A binder for this site on a bacterial SET domain-containing protein-lysine N-methyltransferase faced a problem of mixed chemistry. Nonpolar side chains lay among histidines, charged groups and exposed backbone, so covering the surface meant displacing water from polar and nonpolar atoms alike. All structures and binding outcomes described here were computed by a predictive model, and none was measured.

Target sequence: MLHIPSLYIAPSPLGGRGVFTSEPLEEGSIIEISPVIVLPAKDLPAIHRTYLHDYYFLWEDGQCAIALGYGSLYNHAEHPVAEYGMDYADQSISFYCIRAIEAGEEITINYIAGGNEKGEIWFEPR

Starting antibody Fv: VH: QVQLQESGPGLVKPSQTLSLTCSFSGFSISMPQTIVGWIRQPSGKGLEWLAYIFPSGAKEYNPSLKSRLTISKDTSKNQVSLKITSVTAADTAVYFCARSFKWRIDYWGQGTLVTVSS VL: DIQMTQSTSSLSASVGDRVTITCRASQRIRNRLAWYQQKPGKAVKLLIYYASRLASGVPSRFSGSGSGTDYTLTISSLQQEDFATYFCQQYYDLQPTFGQGTKLEIK

Predicted complex (target, then binder):
Amino acid sequence: MLHIPSLYIAPSPLGGRGVFTSEPLEEGSIIEISPVIVLPAKDLPAIHRTYLHDYYFLWEDGQCAIALGYGSLYNHAEHPVAEYGMDYADQSISFYCIRAIEAGEEITINYIAGGNEKGEIWFEPR
Amino acid sequence: QVQLQESGPGLVKPSQTLSLTCSFSGFSISMPQTIVGWIRQPSGKGLEWLAYIFPSGAKEYNPSLKSRLTISKDTSKNQVSLKITSVTAADTAVYFCARSFKWRIDYWGQGTLVTVSS
Amino acid sequence: DIQMTQSTSSLSASVGDRVTITCRASQRIRNRLAWYQQKPGKAVKLLIYYASRLASGVPSRFSGSGSGTDYTLTISSLQQEDFATYFCQQYYDLQPTFGQGTKLEIK
């Protein structure tokens, strides 16, 4: 598990809390590689009725997953500054910049239009 | 832009099978966090959820209708289908396809009217 | 099943009025409540989610409030384009349920 040291949590204009960076980040930089807790499909109705309702990712085979570190805390934006990739074999989610991010800026992803099953390609620096 | 378009038969006779198709544009139904499904509204009445299909192919049905419903997807056509068997006049409604994001519905189709009549 | 009840089926109001529409859940839903706007011949539009958060592109005259079992949608100064049917939805359960709708008509 790896995340950059500049990450912090603060209130978000998008609602609730968000993940922010205290330092500028370059396009293509890895923000975080979050291990996940994968739950079997039969657990989804139960987890859905808990406070984890808004924090899980859909996984393979009807499963769901909770990302550790900051991984379940990034807010959604239509035009995000970051993207994510799921590695089902390693049970992790990678987060990386798709453009330069300024210090103090919220790190956002697009949960619906984004997503990548091949996180390894995004570990190559630019 | 995201668009959802329903296609249906308009008129179906009682006891037959109602088949509906939804075509999606502006996103792929195979994206890993995308849930799509069907909701109906009888004339002058409230909305009734019918089914969801998950990116993995897992399905959830309205329990009161489960024995008559089949939802399926064709990812190569970016389409989702719904079948309702043994229809009666109670199945006359406007049928909507929908996309769920974080379990609220952020995009709806315009709806297609299906009338069950002899 | 979580039953959603909108006790008022229709309201009459004039442009410029403040309008409040109510929704009651049969159990606590922890603010997992959305409001939708439906106009004939048009796609249904998400207005409010999480009980009080404004969806993208929705005018600020719309607001939501409430908690527990009792929720409200407020339109602070009614516009001509706001005459529509409004309904609530719970998403606390995996299986969503909807209120019957409140039709807002021109007075």

Binder residues carry the prefix H: (heavy chain) or L: (light chain), and target residues carry none. Numbering is sequential along each chain. Each step was compared with the template, the best design up to that point.

## Step 1: L:D93N

The predicted effect of L:D93N, in CDR-L3, was negative. L:Asp93 had formed a salt bridge with Arg49 and a hydrogen bond from its backbone to His48. Asparagine, similar in size but neutral, only grazed His48, and the L:Tyr91 backbone lost its bond to His53. The charge probably helped hold this loop against the target.

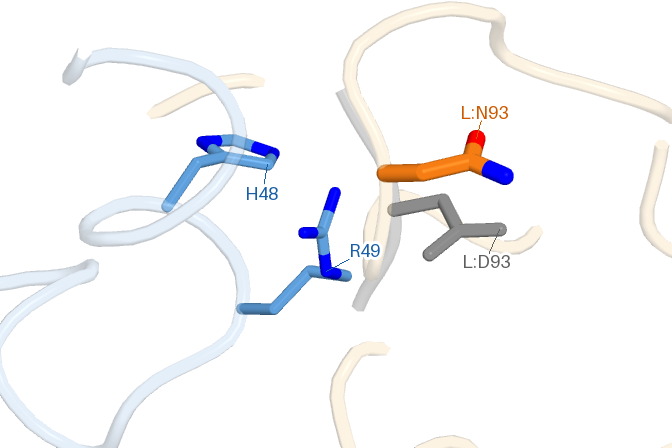
L:D93N near His48 and Arg49, with the old side chain gray, the new one orange and target residues blue. Only one of the repeated predictions is pictured each time, with dashes for its possible hydrogen bonds; the text counts only contacts that most of the models share.

## Step 2: H:M31S + L:R32G

H:M31S + L:R32G was predicted to be tolerated, and the template was kept. In CDR-H1, serine replaced a glancing methionine contact with a hydrogen bond to the Ile112 backbone. In CDR-L1, glycine gave up arginine's salt bridge with Asp54, and His53 lost several binder contacts. Gain and loss may have cancelled.

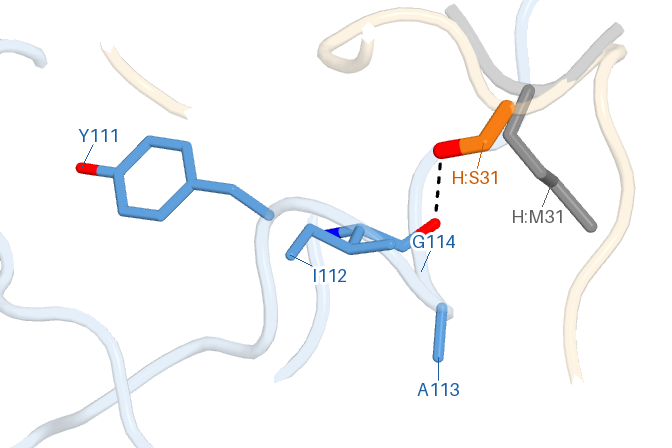
H:M31S beside the target loop from Tyr111 to Gly114.

## Step 3: L:R53T

L:R53T, in CDR-L2, scored level with the template and was not adopted. Arginine had merely brushed Leu14, Gly15 and Gly16, and threonine made no lasting contact, suggesting a peripheral position.

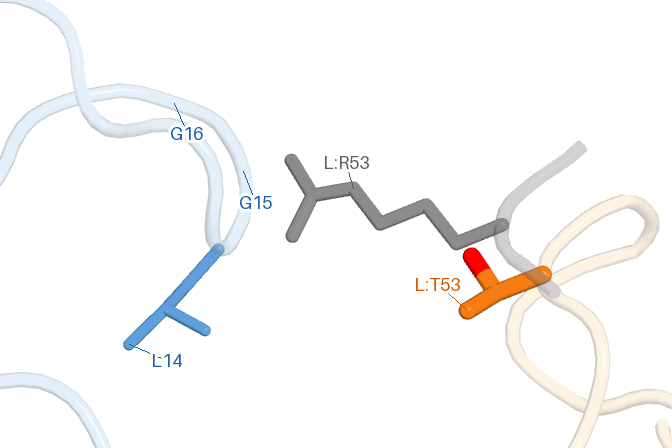
L:R53T with Leu14, Gly15 and Gly16.

## Step 4: H:M31I

H:M31I left predicted binding about the same and was set aside. The branched isoleucine rested against Ile112, as did H:Thr34, but this added contact brought no evident benefit over methionine's loose approach.

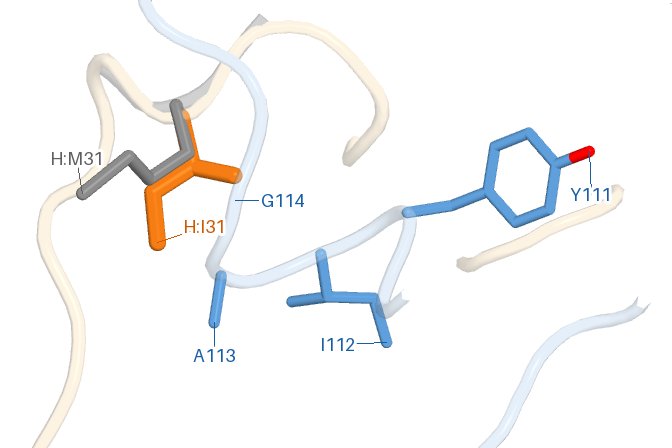
H:M31I with Tyr111, Ile112, Ala113 and Gly114.

## Step 5: H:F54L + H:D106L

The predicted effect of H:F54L + H:D106L was neutral, so the template stood. In CDR-H2, H:Leu54 kept phenylalanine's contact with Leu58 but not with Leu44. In CDR-H3, H:Leu106 met Ile112, which aspartate had scarcely reached. H:Arg99 gained a hydrogen bond to the Ile112 backbone, while packing losses at Tyr56, His76 and Tyr111 may have offset the gains.

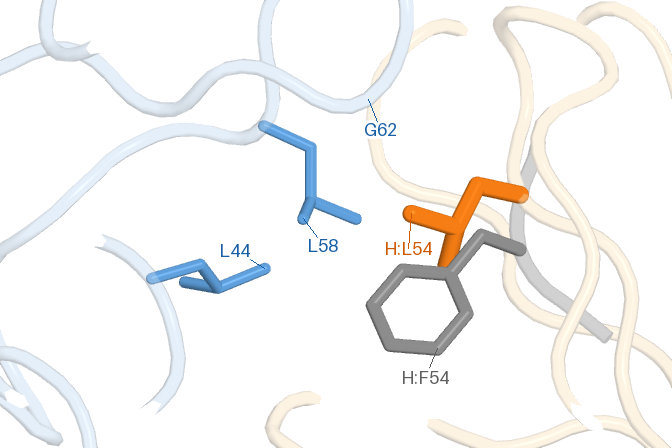
H:F54L with Leu44, Leu58 and Gly62.

## Step 6: H:Q33Y

H:Q33Y, in CDR-H1, scored far below the template. Glutamine had nestled among Phe57, Leu58, Tyr84 and Tyr111 and hydrogen-bonded to the Leu58 backbone. The tyrosine variant could not be placed reliably, so its contacts were unknown. A bulky ring plausibly could not substitute for a slender amide against this strand.

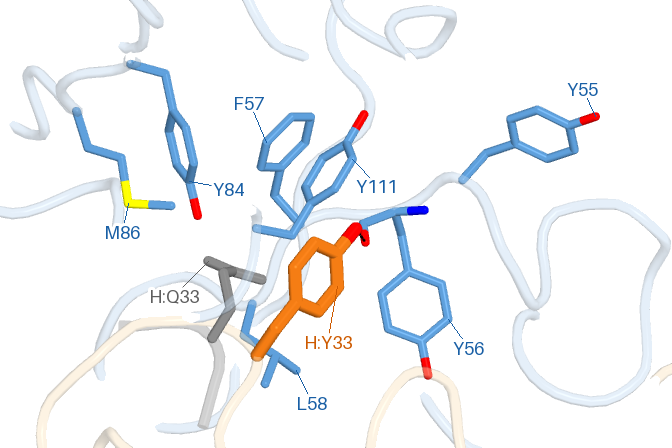
H:Q33Y among target residues including Phe57, Leu58, Tyr84 and Tyr111.

## Step 7: H:Q33G + H:F54M

With H:Q33G + H:F54M, predicted binding was much weaker. Glycine lost glutamine's hydrogen bond and nearly all its packing, methionine only skimmed Leu44 and Gly62, and H:Pro55 parted from Leu58. Uncovering Leu58 was a likely cause, although the two changes could not be judged separately.

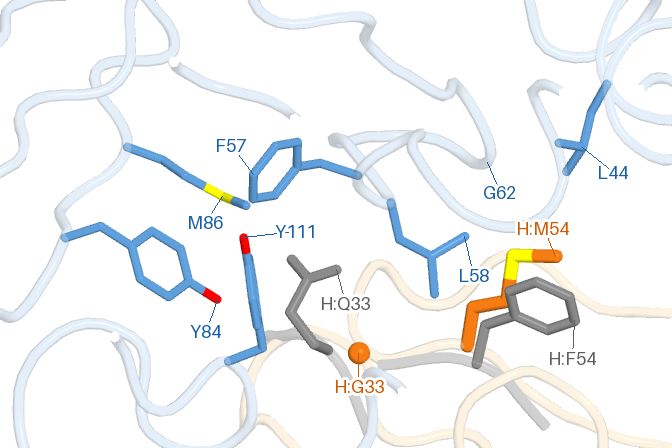
H:Q33G + H:F54M with target residues including Leu44, Phe57, Leu58 and Tyr84.

## Step 8: L:L94W

L:L94W, in CDR-L3, was predicted to be damaging. Leucine had lain against Pro45 and His48 on a target helix, whereas tryptophan contacted Leu44 and His48. Both side chains were hydrophobic, so the broad indole probably failed on shape.

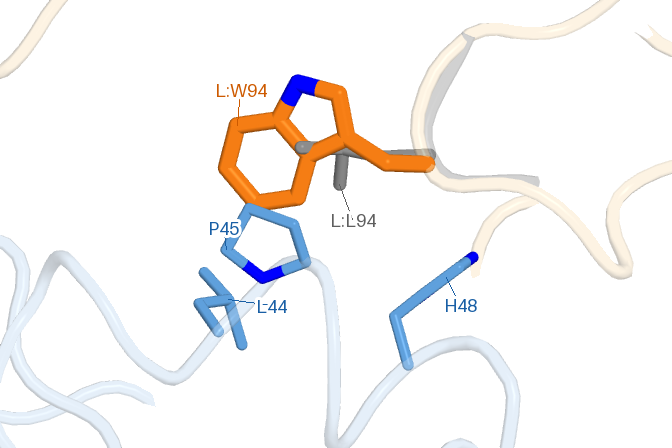
L:L94W with Leu44, Pro45 and His48.

## Step 9: H:F54L

H:F54L alone scored above the template and replaced it. Phenylalanine had touched Leu44 and Leu58, while leucine packed only against Leu58. The contacts did not explain the gain, though a smaller aliphatic side chain may have fitted more easily. Comparison with step 5 suggested that H:D106L had masked the benefit there.

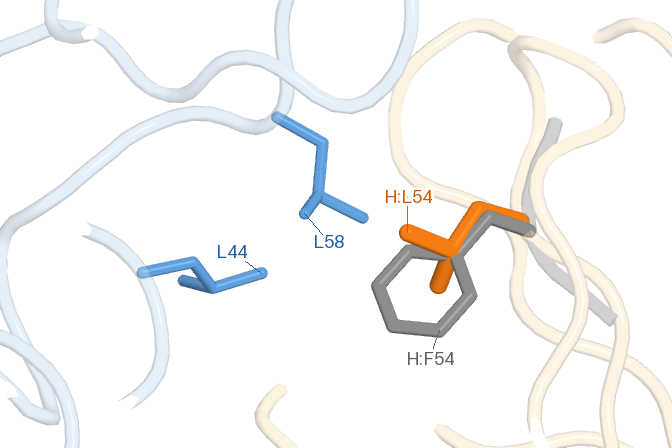
H:F54L with Leu44 and Leu58.

## Step 10: H:S56R

H:S56R, in CDR-H2, was predicted to be tolerated but was not carried forward. Serine had contacted Glu60 and Asp61 and hydrogen-bonded to the Gly62 backbone. Arginine instead reached Tyr88 and formed salt bridges with Glu60 and Glu117. These may only have repaid the lost bond and the cost of desolvating and ordering a long, charged side chain.

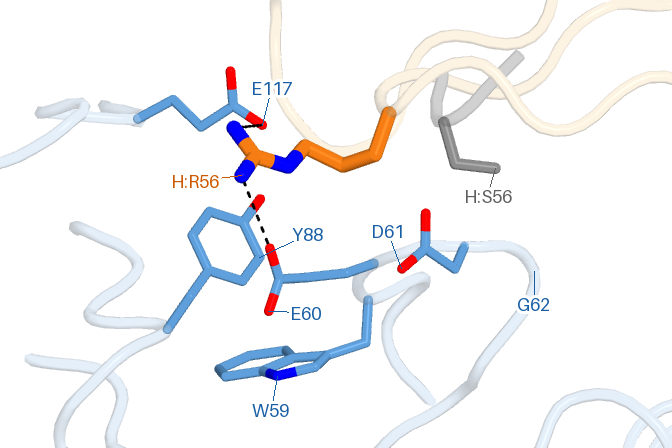
H:S56R with target residues including Glu60, Gly62, Tyr88 and Glu117.

## Step 11: L:L94N

The predicted effect of L:L94N was strongly negative. In this template leucine covered Leu44, Pro45 and His48. Asparagine hardly reached the latter two, and the L:Tyr91 backbone lost its hydrogen bond to His48. Together with step 8, this implied that the helix preferred a nonpolar partner of moderate size.

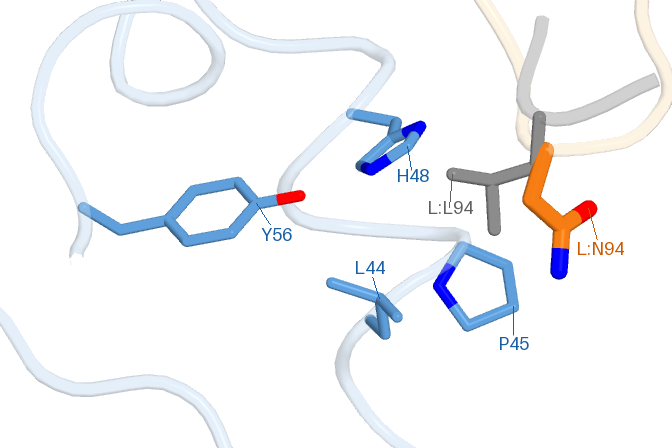
L:L94N with Leu44, Pro45, His48 and Tyr56.

## Step 12: H:P55F

H:P55F, in CDR-H2, was predicted to be advantageous and entered the template. Proline had contacted only Leu58, whereas phenylalanine spanned Leu58 and Met86, and H:Trp103 also settled against Leu58. Fuller burial of this nonpolar patch apparently outweighed losses elsewhere, including the bond from H:Ser56 to Gly62.

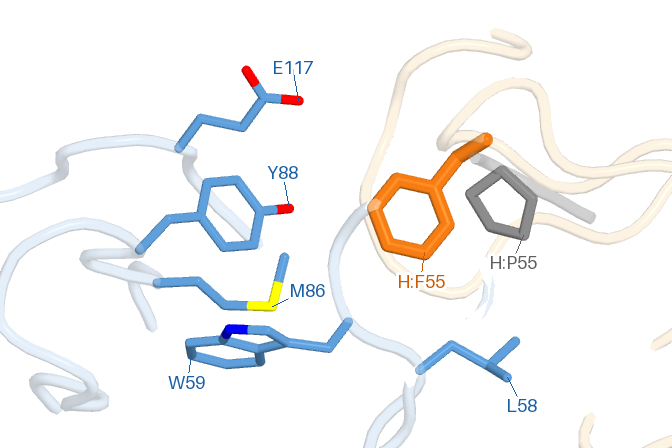
H:P55F with Leu58, Trp59, Met86, Tyr88 and Glu117.

## Step 13: H:D106L + L:P96V

Predicted binding was stronger with H:D106L + L:P96V, and both changes were carried forward. Leucine gave Ile112 a nonpolar partner where aspartate had made no stable contact. H:Arg99 gained a hydrogen bond to the Ile112 backbone, and H:Phe101 regained Tyr111. In CDR-L3, neither L:Pro96 nor L:Val96 consistently touched the target, so any effect there was presumably indirect. Neither change could be credited alone, particularly as H:D106L had shown no benefit in step 5.

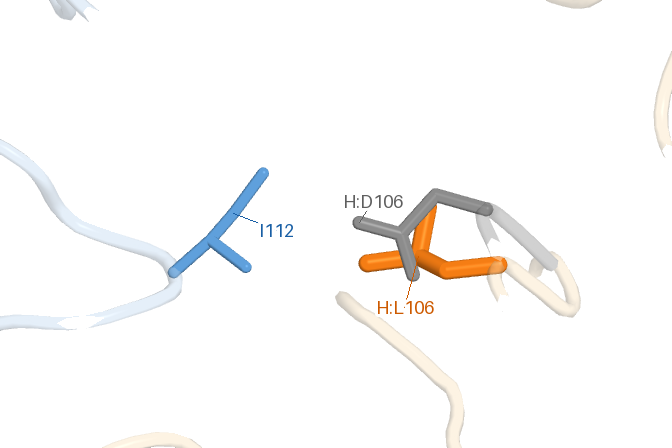
H:D106L with Ile112.

## Step 14: H:F101V

H:F101V, in CDR-H3, was predicted to be severely damaging. The phenyl ring had lain against Tyr111 and Ile112, which valine scarcely reached, and H:Phe55 lost Met86. New polar contacts from the light chain to Asp54 and Glu78 did not compensate. The position seemed to need reach as well as hydrophobicity.

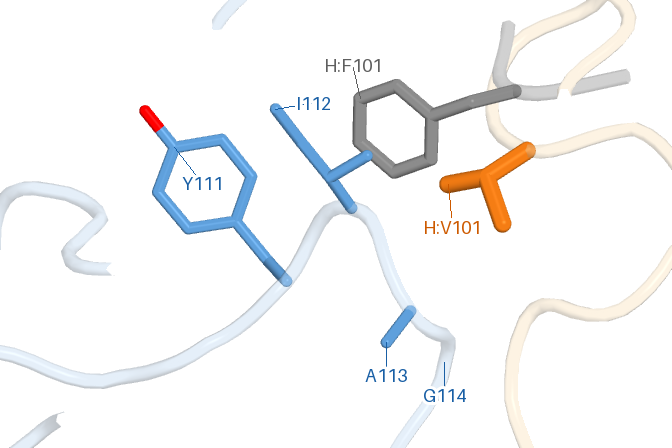
H:F101V with Tyr111, Ile112, Ala113 and Gly114.

## Step 15: H:R99Y + L:R32E

H:R99Y + L:R32E scored far below the template. The binder shifted on the target, and in CDR-H3, H:Tyr99 bonded to the backbone of Ala113 where arginine had engaged Ile112. L:Glu32 still touched His53, but lost arginine's bond to the Thr50 backbone and brought a negative charge close to Asp54. Repulsion was a plausible contributor, though neither change was tested alone.

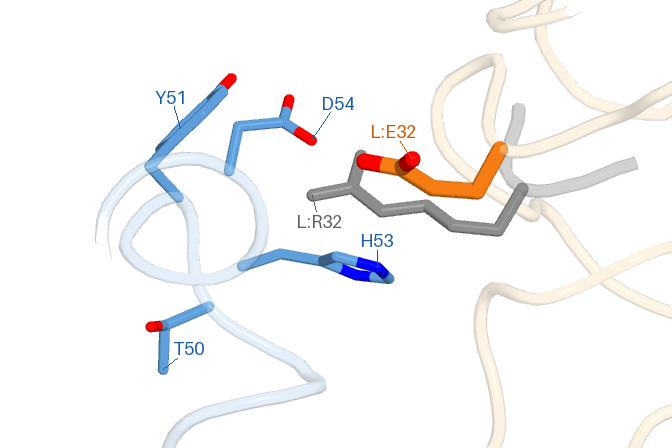
L:R32E with Thr50, Tyr51, His53 and Asp54.

## Step 16: H:K102S + L:Y91L

H:K102S + L:Y91L made predicted binding much weaker. In CDR-H3, H:Lys102 had hydrogen-bonded to the backbones of His53 and Tyr56, while in CDR-L3, L:Tyr91 had rested on His53 and bonded through its backbone to His48. No trustworthy arrangement emerged for the variant. The loss of lysine's reach, tyrosine's ring or both could have been responsible.

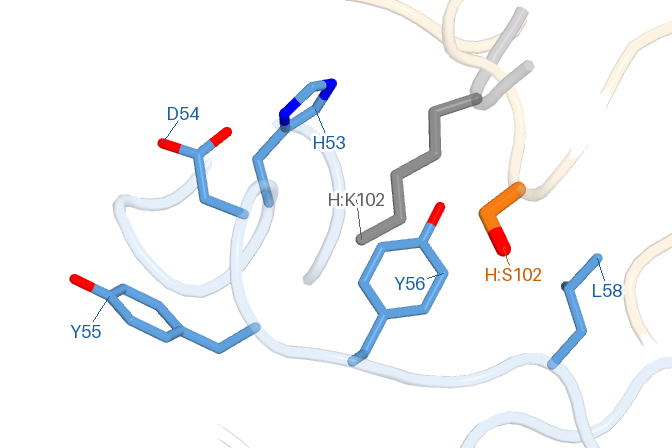
H:K102S with His53, Asp54, Tyr55, Tyr56 and Leu58.

## The resulting design

The best design overall carried H:F54L + H:P55F + H:D106L + L:P96V. It scored far above the start, and its interface was predicted with confidence.

Final sequence: VH: QVQLQESGPGLVKPSQTLSLTCSFSGFSISMPQTIVGWIRQPSGKGLEWLAYILFSGAKEYNPSLKSRLTISKDTSKNQVSLKITSVTAADTAVYFCARSFKWRILYWGQGTLVTVSS VL: DIQMTQSTSSLSASVGDRVTITCRASQRIRNRLAWYQQKPGKAVKLLIYYASRLASGVPSRFSGSGSGTDYTLTISSLQQEDFATYFCQQYYDLQVTFGQGTKLEIK

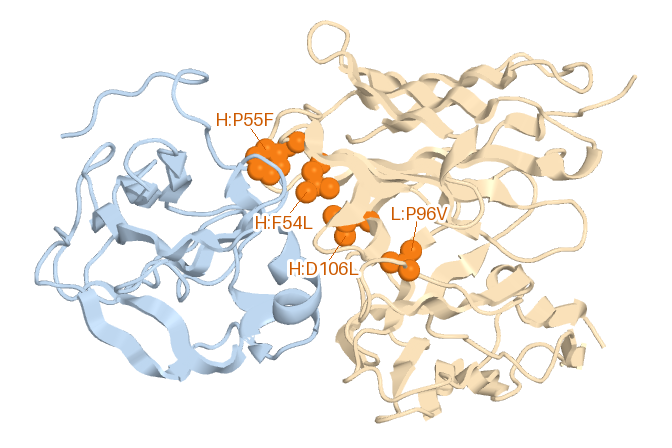
The whole final complex, with the target pale blue, the binder pale orange and side chains that differ from the start as orange spheres.

The predictions favored well-fitted nonpolar cover in three regions. Around Leu58 and Met86, this meant aliphatic H:Leu54 and aromatic H:Phe55 and H:Trp103, with the amide of H:Gln33 bonding to the strand backbone. At Tyr111 and Ile112, it meant the large ring of H:Phe101, accompanied by H:Arg99 and H:Leu106. On the helix bearing His48, it meant medium-sized L:Leu94, next to an acidic L:Asp93 paired with Arg49. H:Lys102 and L:Tyr91 also appeared worth keeping, although they were tested only together.

The predictions disfavored replacing H:Gln33 with a bulky ring, shrinking H:Phe101, neutralizing L:Asp93, or making L:Leu94 polar or much larger. Less certainly, they argued against glycine in place of H:Gln33 and against an acid near Asp54. Extra salt bridges or packing did not by themselves improve predicted binding.